A binder for this site has to cover a patch that is mostly greasy but not uniformly so. Valines, alanines, leucines and a phenylalanine offer nonpolar surface, while histidine, lysine, arginine and acidic side chains sit among them, and exposed backbone asks for hydrogen bonds. The binder must bury hydrophobic area without stranding those polar groups. The target is a thioredoxin domain-containing protein from Chlorellaceae, and the binder is a nanobody. Every structure and every outcome here comes from computation; nothing was measured.

Target: MSKVSQGCTGMFSKAAPSADVTKLKPGIALPHVTLPTTEGGRVEVGAPTGRWQLVVVYRGKHDPVCVTYLAALQHLMREFEDLSCDVVAVSADTRGKACSFVDDLRGAVLAVSPDTRAGRIGFKVAYGINEEQMRRWGLYVSKPLGPEESITVFSEPALFLVNPAGLLHVLSYSNASFARPDLKQIAQGIKMIQDRKQPIRGTFY
Starting nanobody: QVQLVESGGGLVQAGGSLRLSCAASGFTNSYSLYYWYRQAPGKEREWVAAIFEFFGFLEYADSVKGRFTISRDNAKNTVYLQMNSLKPEDTAVYYCYVWSGGAYWGQGTQVTVSA

Here is the predicted structure of the unmutated complex.
Amino acid sequence: MSKVSQGCTGMFSKAAPSADVTKLKPGIALPHVTLPTTEGGRVEVGAPTGRWQLVVVYRGKHDPVCVTYLAALQHLMREFEDLSCDVVAVSADTRGKACSFVDDLRGAVLAVSPDTRAGRIGFKVAYGINEEQMRRWGLYVSKPLGPEESITVFSEPALFLVNPAGLLHVLSYSNASFARPDLKQIAQGIKMIQDRKQPIRGTFY
Amino acid sequence: QVQLVESGGGLVQAGGSLRLSCAASGFTNSYSLYYWYRQAPGKEREWVAAIFEFFGFLEYADSVKGRFTISRDNAKNTVYLQMNSLKPEDTAVYYCYVWSGGAYWGQGTQVTVSA
Repeated sequence: MSKVSQGCTGMFSKAAPSADVTKLKPGIALPHVTLPTTEGGRVEVGAPTGRWQLVVVYRGKHDPVCVTYLAALQHLMREFEDLSCDVVAVSADTRGKACSFVDDLRGAVLAVSPDTRAGRIGFKVAYGINEEQMRRWGLYVSKPLGPEESITVFSEPALFLVNPAGLLHVLSYSNASFARPDLKQIAQGIKMIQDRKQPIRGTFY
Repeated sequence: QVQLVESGGGLVQAGGSLRLSCAASGFTNSYSLYYWYRQAPGKEREWVAAIFEFFGFLEYADSVKGRFTISRDNAKNTVYLQMNSLKPEDTAVYYCYVWSGGAYWGQGTQVTVSA
């Protein structure tokens, strides 16, 4: 069905983005998206799978801080695997930018060595989340400060821990590149939640 | 031009300590990721420790946890590896590796641990 055209109604959602943005709450389902990945194929994000899923939303190739953060994530992948927790990184990048970002990650976490086969990124890197999907996730969305930063809108950092039932067990939103959860503490926290069967907190509305 | 100069290697008896240094130059950003790797004779090069500049992320290979400490002096742009309770199995060439928009290796420094 066609979208609401400009000039036909006062309901044009693009005209009032600040009035429409709502953060997700603990205990609700993460709205499902299916996104392409840099390895090829697609990934379901937010769907109930019977496993935990850590969703790491990052700003994109243009922000070098993202390389540092996701390099730390890669170093912790054994811990997430031991927790039966799937990990997916998500951005609004194009395929080309996302693939270039993965190349940066490979260099950042693993030396090019003739003696090793290290260099595989152990989590899925999904790209191409669009503005409507970002807003449905409650993400803070930024316009680029100039073309050297980005040519399209992008998400500020966020982290979602989706439990086996597809519900948000833990979530964090940030509007700053330097303000992101400590991933080692996140891994330790997931273990504590699983060991103690801790319920979803922050649900008393 | 990025240059990495390791120093501090040498011969030491088991149970002893050494401190390796990696002086880095030519970097102009705060997003560098610093690593120590090592390569024993006849073995593949393996990761030992990491320190990331921006978030202060620290991590160690299981074989060295509790014995080795990586640290950084921002003023000197130098990364250190303090190696305590050394074992003969720690004998290797130790390499500094930096990722800073590109991959850079030092020349390596030999560490030999005698029984």

Residues are numbered straight along each chain, not by an antibody scheme. The starting nanobody meets the patch with many aromatics. From CDR1 come Y31, L33 and Y35; from CDR2, F52, F54, F55 and F57; from CDR3, Y97 and W99. E59 of the binder forms a salt bridge with K184 of the target, though it also sits near the target's E79, a like charge.

The first candidate carries T28I/S32G/L58I. In the starting design, T28 and S32 have no steady contact with the target, while L58 uses its backbone to hydrogen-bond K184. What would you expect from three such quiet changes? The candidate comes out ahead in the prediction and becomes the running best. I58 keeps the backbone bond to K184, and Y37 of the binder now also touches the target's L110. That extra contact may help, but the three mutations arrive together, so none can claim the gain.

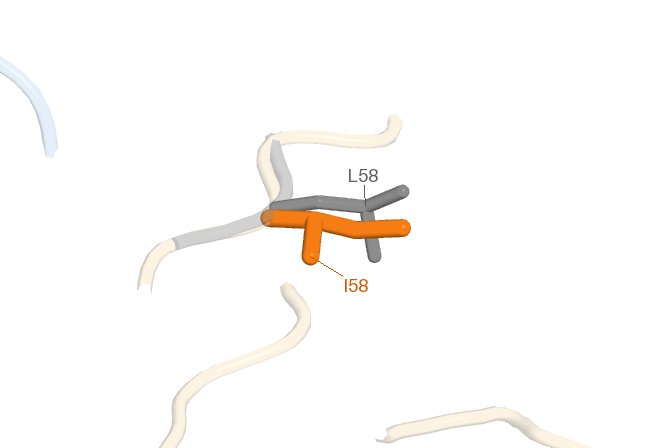
L58I in close-up, with the old side chain gray and the new one orange; no target residue, which would be blue, is close enough to be drawn. Dashes in these pictures mark polar contacts in a single prediction; the description keeps to bonds found in a majority of the models.

Next, Y31K. In the running best, Y31 rests its ring against P64 and V65 of the target. Replacing it with lysine swaps an aromatic for a flexible positive charge. Predicted binding is far weaker, and the running best stays. K31 still touches V65 but loses P64, and W47 of the binder loses V112. The likely reason is that a charged side chain is a poor partner for proline and valine.

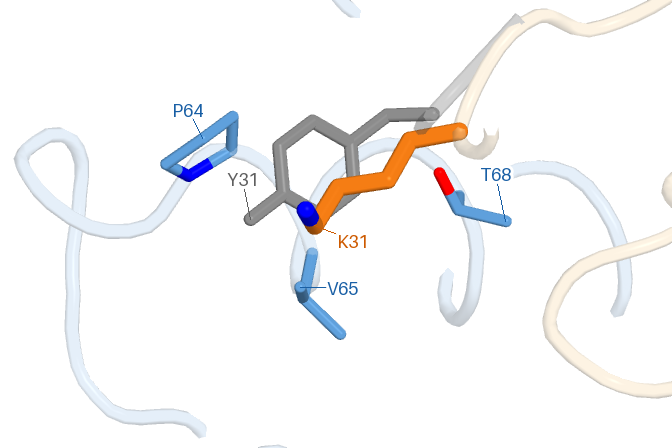
Y31K in close-up, beside P64, V65 and T68 of the target.

Now two larger aromatics at once, Y35W/F52W. Y35 hydrogen-bonds H75 and the backbone of A108, and also lies against both residues. F52 covers T68, A71, A72 and H75. This candidate scores far below the running best, which is kept. The model gives no placement firm enough to read new contacts from. Tryptophan lacks tyrosine's hydroxyl and is bulkier than either original residue, so lost polar contact or crowding may be to blame; the pair cannot tell us which position matters more.

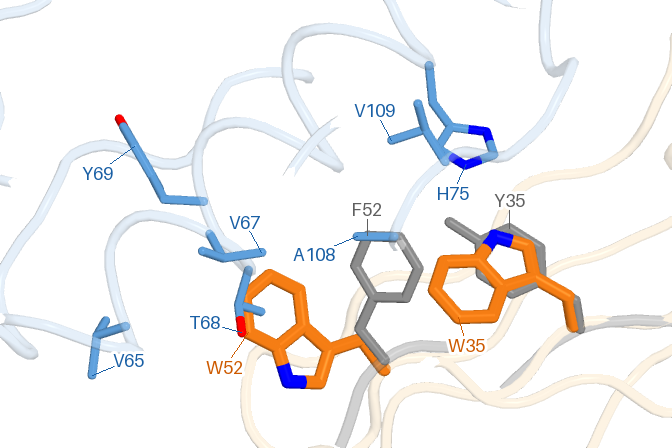
Y35W and F52W laid onto the earlier design's pose, with target residues including T68, H75 and A108.

A single mutation is easier to read: F54W. F54 packs against V65 and F178 of the target, and tryptophan offers a larger aromatic surface. The candidate is a poorer predicted binder, by a clear margin though not a drastic one, so F54 stays. W54 keeps both old contacts and adds T68, so the contact list does not explain the loss. Perhaps the extra bulk fits less comfortably, but that is only a guess.

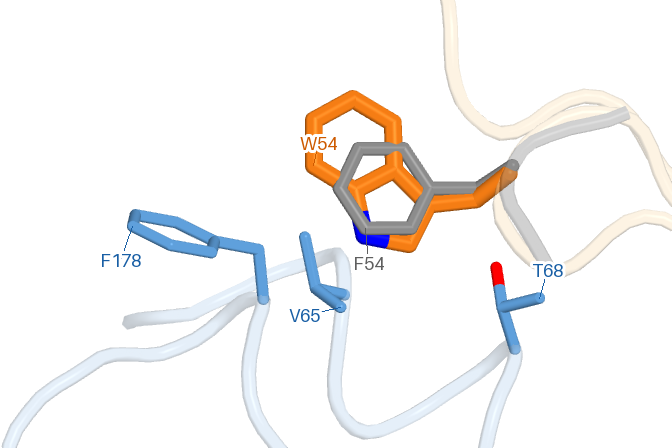
F54W in close-up, near V65, T68 and F178 of the target.

F57Y/I58V goes to the far end of CDR2. F57 packs on A72, H75, L76 and the chain of K184, while I58 holds K184 through its backbone. One mutation adds a hydroxyl; the other trims a nonpolar side chain. Together they are computed to be strongly unfavorable, and the running best is unchanged. No reliable new contacts can be described. The added polarity at 57 may sit badly among mostly nonpolar contacts, but I58V is there too, so the blame stays shared.

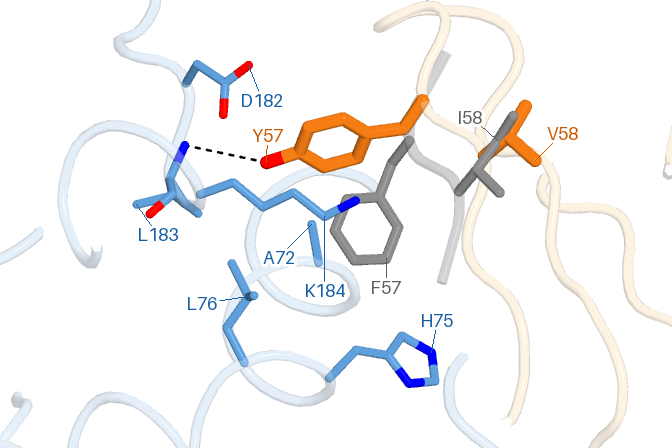
F57Y and I58V in close-up, with A72, H75, L76 and K184 among the target residues drawn.

Then Y35L/F57Y/Y97R, across three loops. Y35 has its hydrogen bonds to H75 and the A108 backbone, and F57 has the contacts just described. Y97 uses its side chain to hydrogen-bond the backbone of G107 and also touches L110. Predicted binding drops a long way, and the running best survives again. The new arrangement is too uncertain to interpret. Leucine cannot make the hydrogen bonds of Y35, which is one plausible cost among three changes.

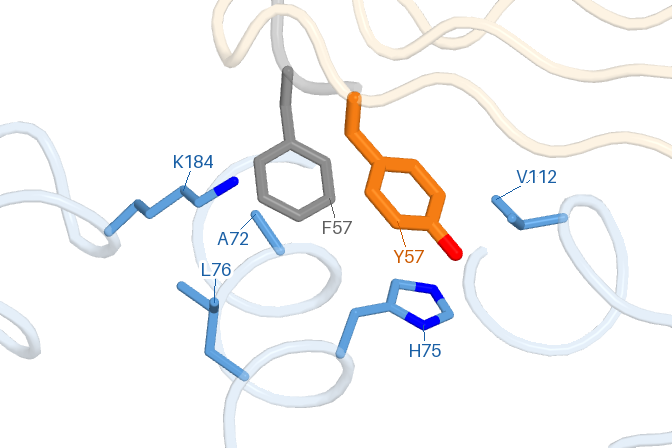
F57Y in close-up, with target residues A72, H75, L76, V112 and K184.

Y35F/W99L asks a subtler question. Phenylalanine keeps the ring of Y35 but drops its hydroxyl; leucine keeps W99 nonpolar but gives up its broad aromatic surface, which lies on D104, G107 and A108. The candidate falls far behind in the prediction and is set aside. Its side chains have no dependable modelled position. Losing the hydroxyl and losing the large ring are both reasonable suspects, and this pair cannot separate them.

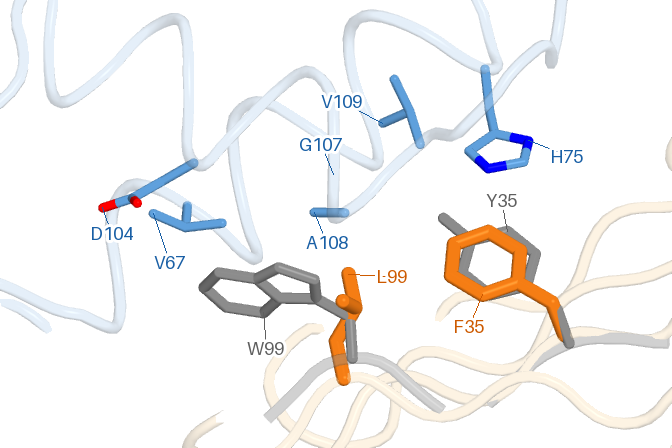
Y35F and W99L laid onto the earlier design's pose, with H75, D104, G107 and A108 among the target residues drawn.

F54R returns to the spot beside V65 and F178, this time with a long, positively charged side chain in place of the ring. It is a much poorer predicted binder, and F54 is retained. The model does not settle on a trustworthy position for R54. As this is the only mutation, the loss belongs to it, and the simplest inference is that a charge does not suit two hydrophobic neighbors.

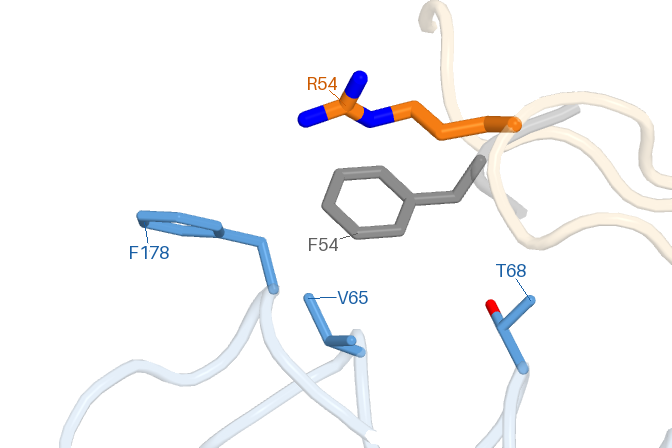
F54R laid onto the earlier design's pose, near V65, T68 and F178 of the target.

L33N/F55W pairs a polar swap with a bulky one. L33 touches A108 in the running best, and F55 packs on V65, T68 and Y69. The candidate scores well below the running best, which carries on. Neither new residue can be placed with confidence. Asparagine's polar amide is a doubtful match for an alanine, but the tryptophan could equally be responsible.

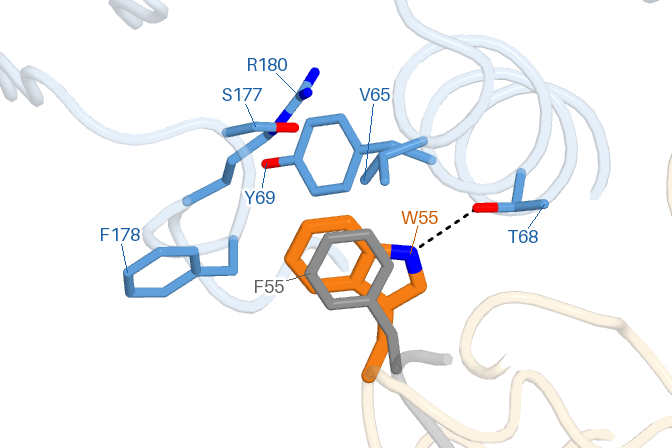
F55W in close-up, with V65, T68, Y69 and F178 among the target residues drawn.

L33R/F54V tests both sites again. The contacts at stake are L33 on A108 and F54 on V65 and F178. One mutation brings in a charge; the other keeps a nonpolar side chain but makes it smaller and removes the ring. Predicted binding is far weaker, so neither mutation is adopted. With no clear new pose, the inference stays broad: arginine's charge and valine's smaller surface could each cost something here.

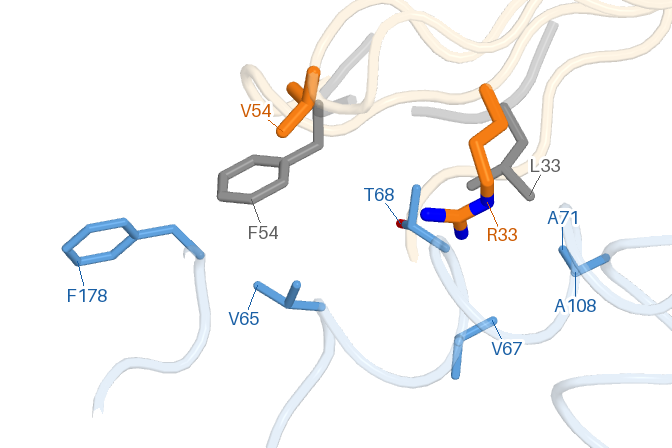
L33R and F54V laid onto the earlier design's pose, with V65, T68, A108 and F178 among the target residues drawn.

E53P changes a CDR2 residue that has no steady contact with the target. Proline removes a negative charge and stiffens the backbone. Is that wise in a loop whose neighbors do so much work? The prediction is favorable: this candidate scores above the running best and replaces it. P53 makes no steady contact either, and L33 even loses its touch on A108, so the contacts do not account for the gain. A steadier loop is possible, but unproven.

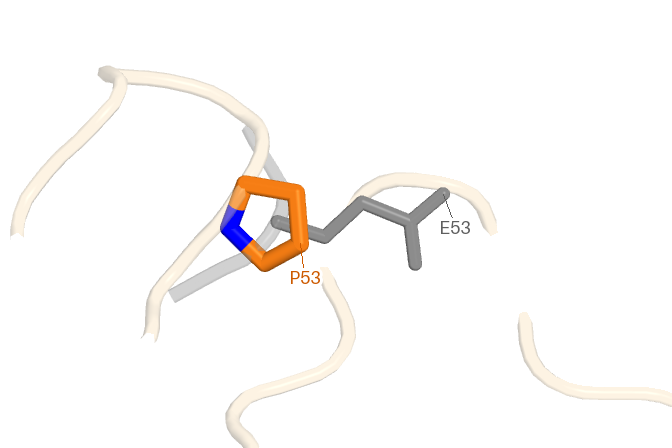
E53P in close-up; no target residue is close enough to be drawn.

Y31H/A103K builds on that design. Y31 rests on P64 and V65, and its backbone hydrogen-bonds T68; A103, in CDR3, has no steady contact. The candidate comes out ahead and becomes the running best. H31 keeps all of Y31's contacts, and K103 comes only loosely near G107. Elsewhere, the binder's E44 forms a salt bridge with R117 and R45 bonds the same residue through its backbone, while F55 gives up R180. The opposite charges of E44 and R117 may help, though the two mutations cannot be credited separately.

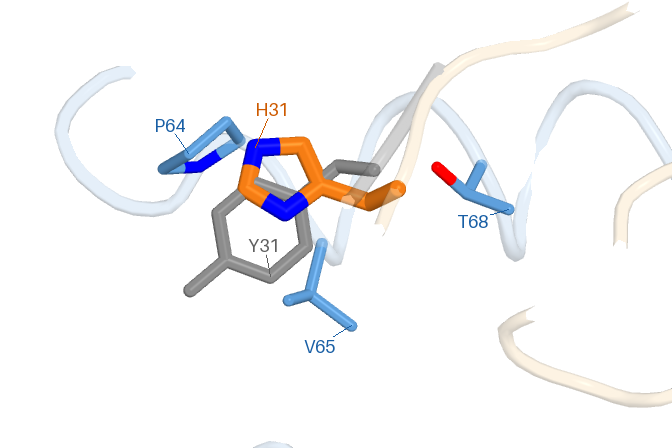
Y31H in close-up, beside P64, V65 and T68 of the target.

Y35D/F52W/F57Y changes three contact residues together. Y35 still bonds H75 and the A108 backbone, F52 still covers T68, A71, A72 and H75, and F57 still packs on A72, H75, L76 and K184. This combination is computed to be far less favorable, and the running best holds. No new contacts can be trusted. Aspartate brings a negative charge and no ring to position 35, a likely handicap, but the other two changes may contribute.

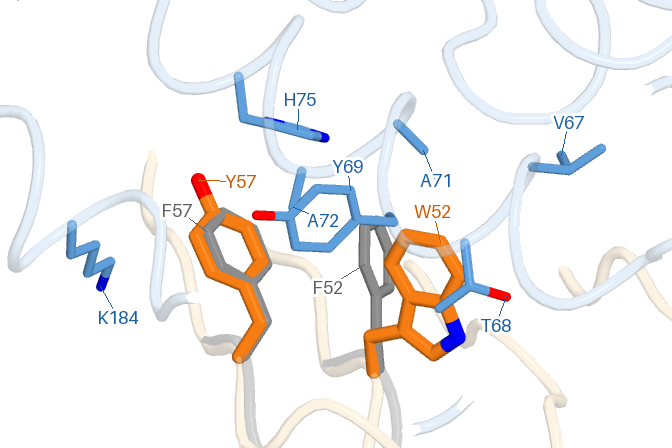
F52W and F57Y laid onto the earlier design's pose, with T68, A72, H75 and K184 among the target residues drawn.

F52S isolates one of those positions, exchanging the ring that covers T68, A71, A72 and H75 for a small polar side chain. Predicted binding falls sharply, and F52 stays. S52 has only a marginal contact with T68. Y97 and K103 pick up contacts with G107, but E44 and R45 lose R117, and F57 loses K184. The plainest reading is that serine is too small and too polar to replace the phenylalanine's nonpolar cover.

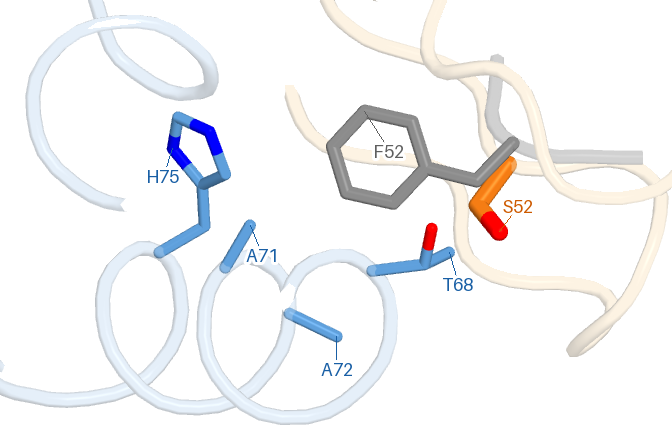
F52S in close-up, with T68, A71, A72 and H75 of the target.

L33T does the same for position 33, where leucine now packs on T68 and A108. Threonine is smaller and carries a hydroxyl. The candidate lands far behind, and L33 is kept. T33 has no confident modelled placement, but with no other mutation present, the loss points to a need for leucine's larger, fully nonpolar side chain.

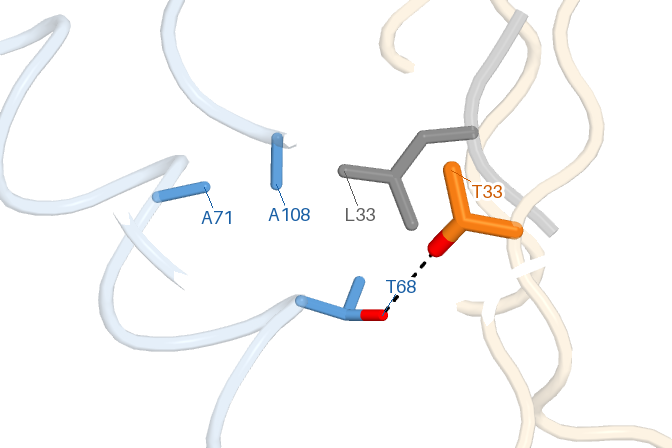
L33T in close-up, with T68, A71 and A108 of the target.

The overall best is therefore the Y31H/A103K candidate, which also carries T28I, S32G, L58I and E53P. It is predicted to bind far better than the starting design.

Final nanobody: QVQLVESGGGLVQAGGSLRLSCAASGFINSHGLYYWYRQAPGKEREWVAAIFPFFGFIEYADSVKGRFTISRDNAKNTVYLQMNSLKPEDTAVYYCYVWSGGKYWGQGTQVTVSA

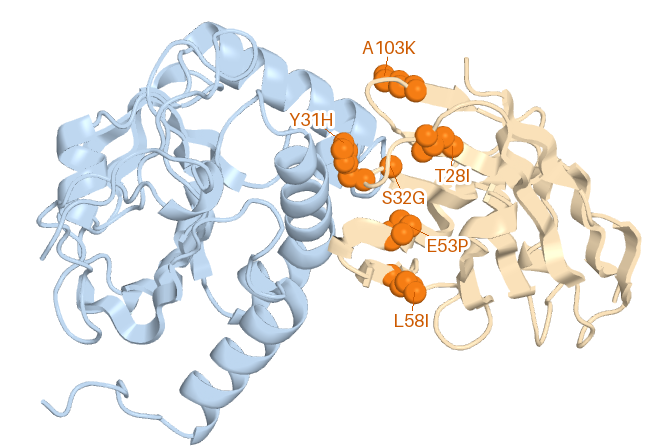
The whole final complex, with the target pale blue, the binder pale orange, and the side chains that differ from the start shown as orange spheres.

So what does this target want? The predictions favor a nonpolar core from CDR1 and CDR2. Position 33 calls for leucine: threonine alone fails badly, and asparagine and arginine fail in company. Position 52 wants phenylalanine over T68, A71, A72 and H75; serine alone is a large loss, and tryptophan appears only in losing combinations. At 54, beside V65 and F178, phenylalanine is preferred to tryptophan and strongly preferred to arginine. Phenylalanine is also the safer choice at 55 and 57, but those alternatives were never tested alone.

Polar contacts need the right partner. Y35 combines a ring with hydrogen bonds to H75 and the A108 backbone, and every candidate that replaces it does poorly, always alongside other mutations. Y97 and W99 also look worth keeping, with the same caution. At 31, next to P64 and V65, a ring suits the site: histidine is accepted in a winning pair, while lysine is a clear loss. E59 facing K184 and E44 facing R117 place opposite charges together, though neither was tested by mutation.

What to avoid, then, is charge against the hydrophobic patch, small polar replacements for its large nonpolar side chains, and the assumption that a bigger ring is a better one. The gains came with changes mostly away from the main contacts, and the contacts explain them only in part.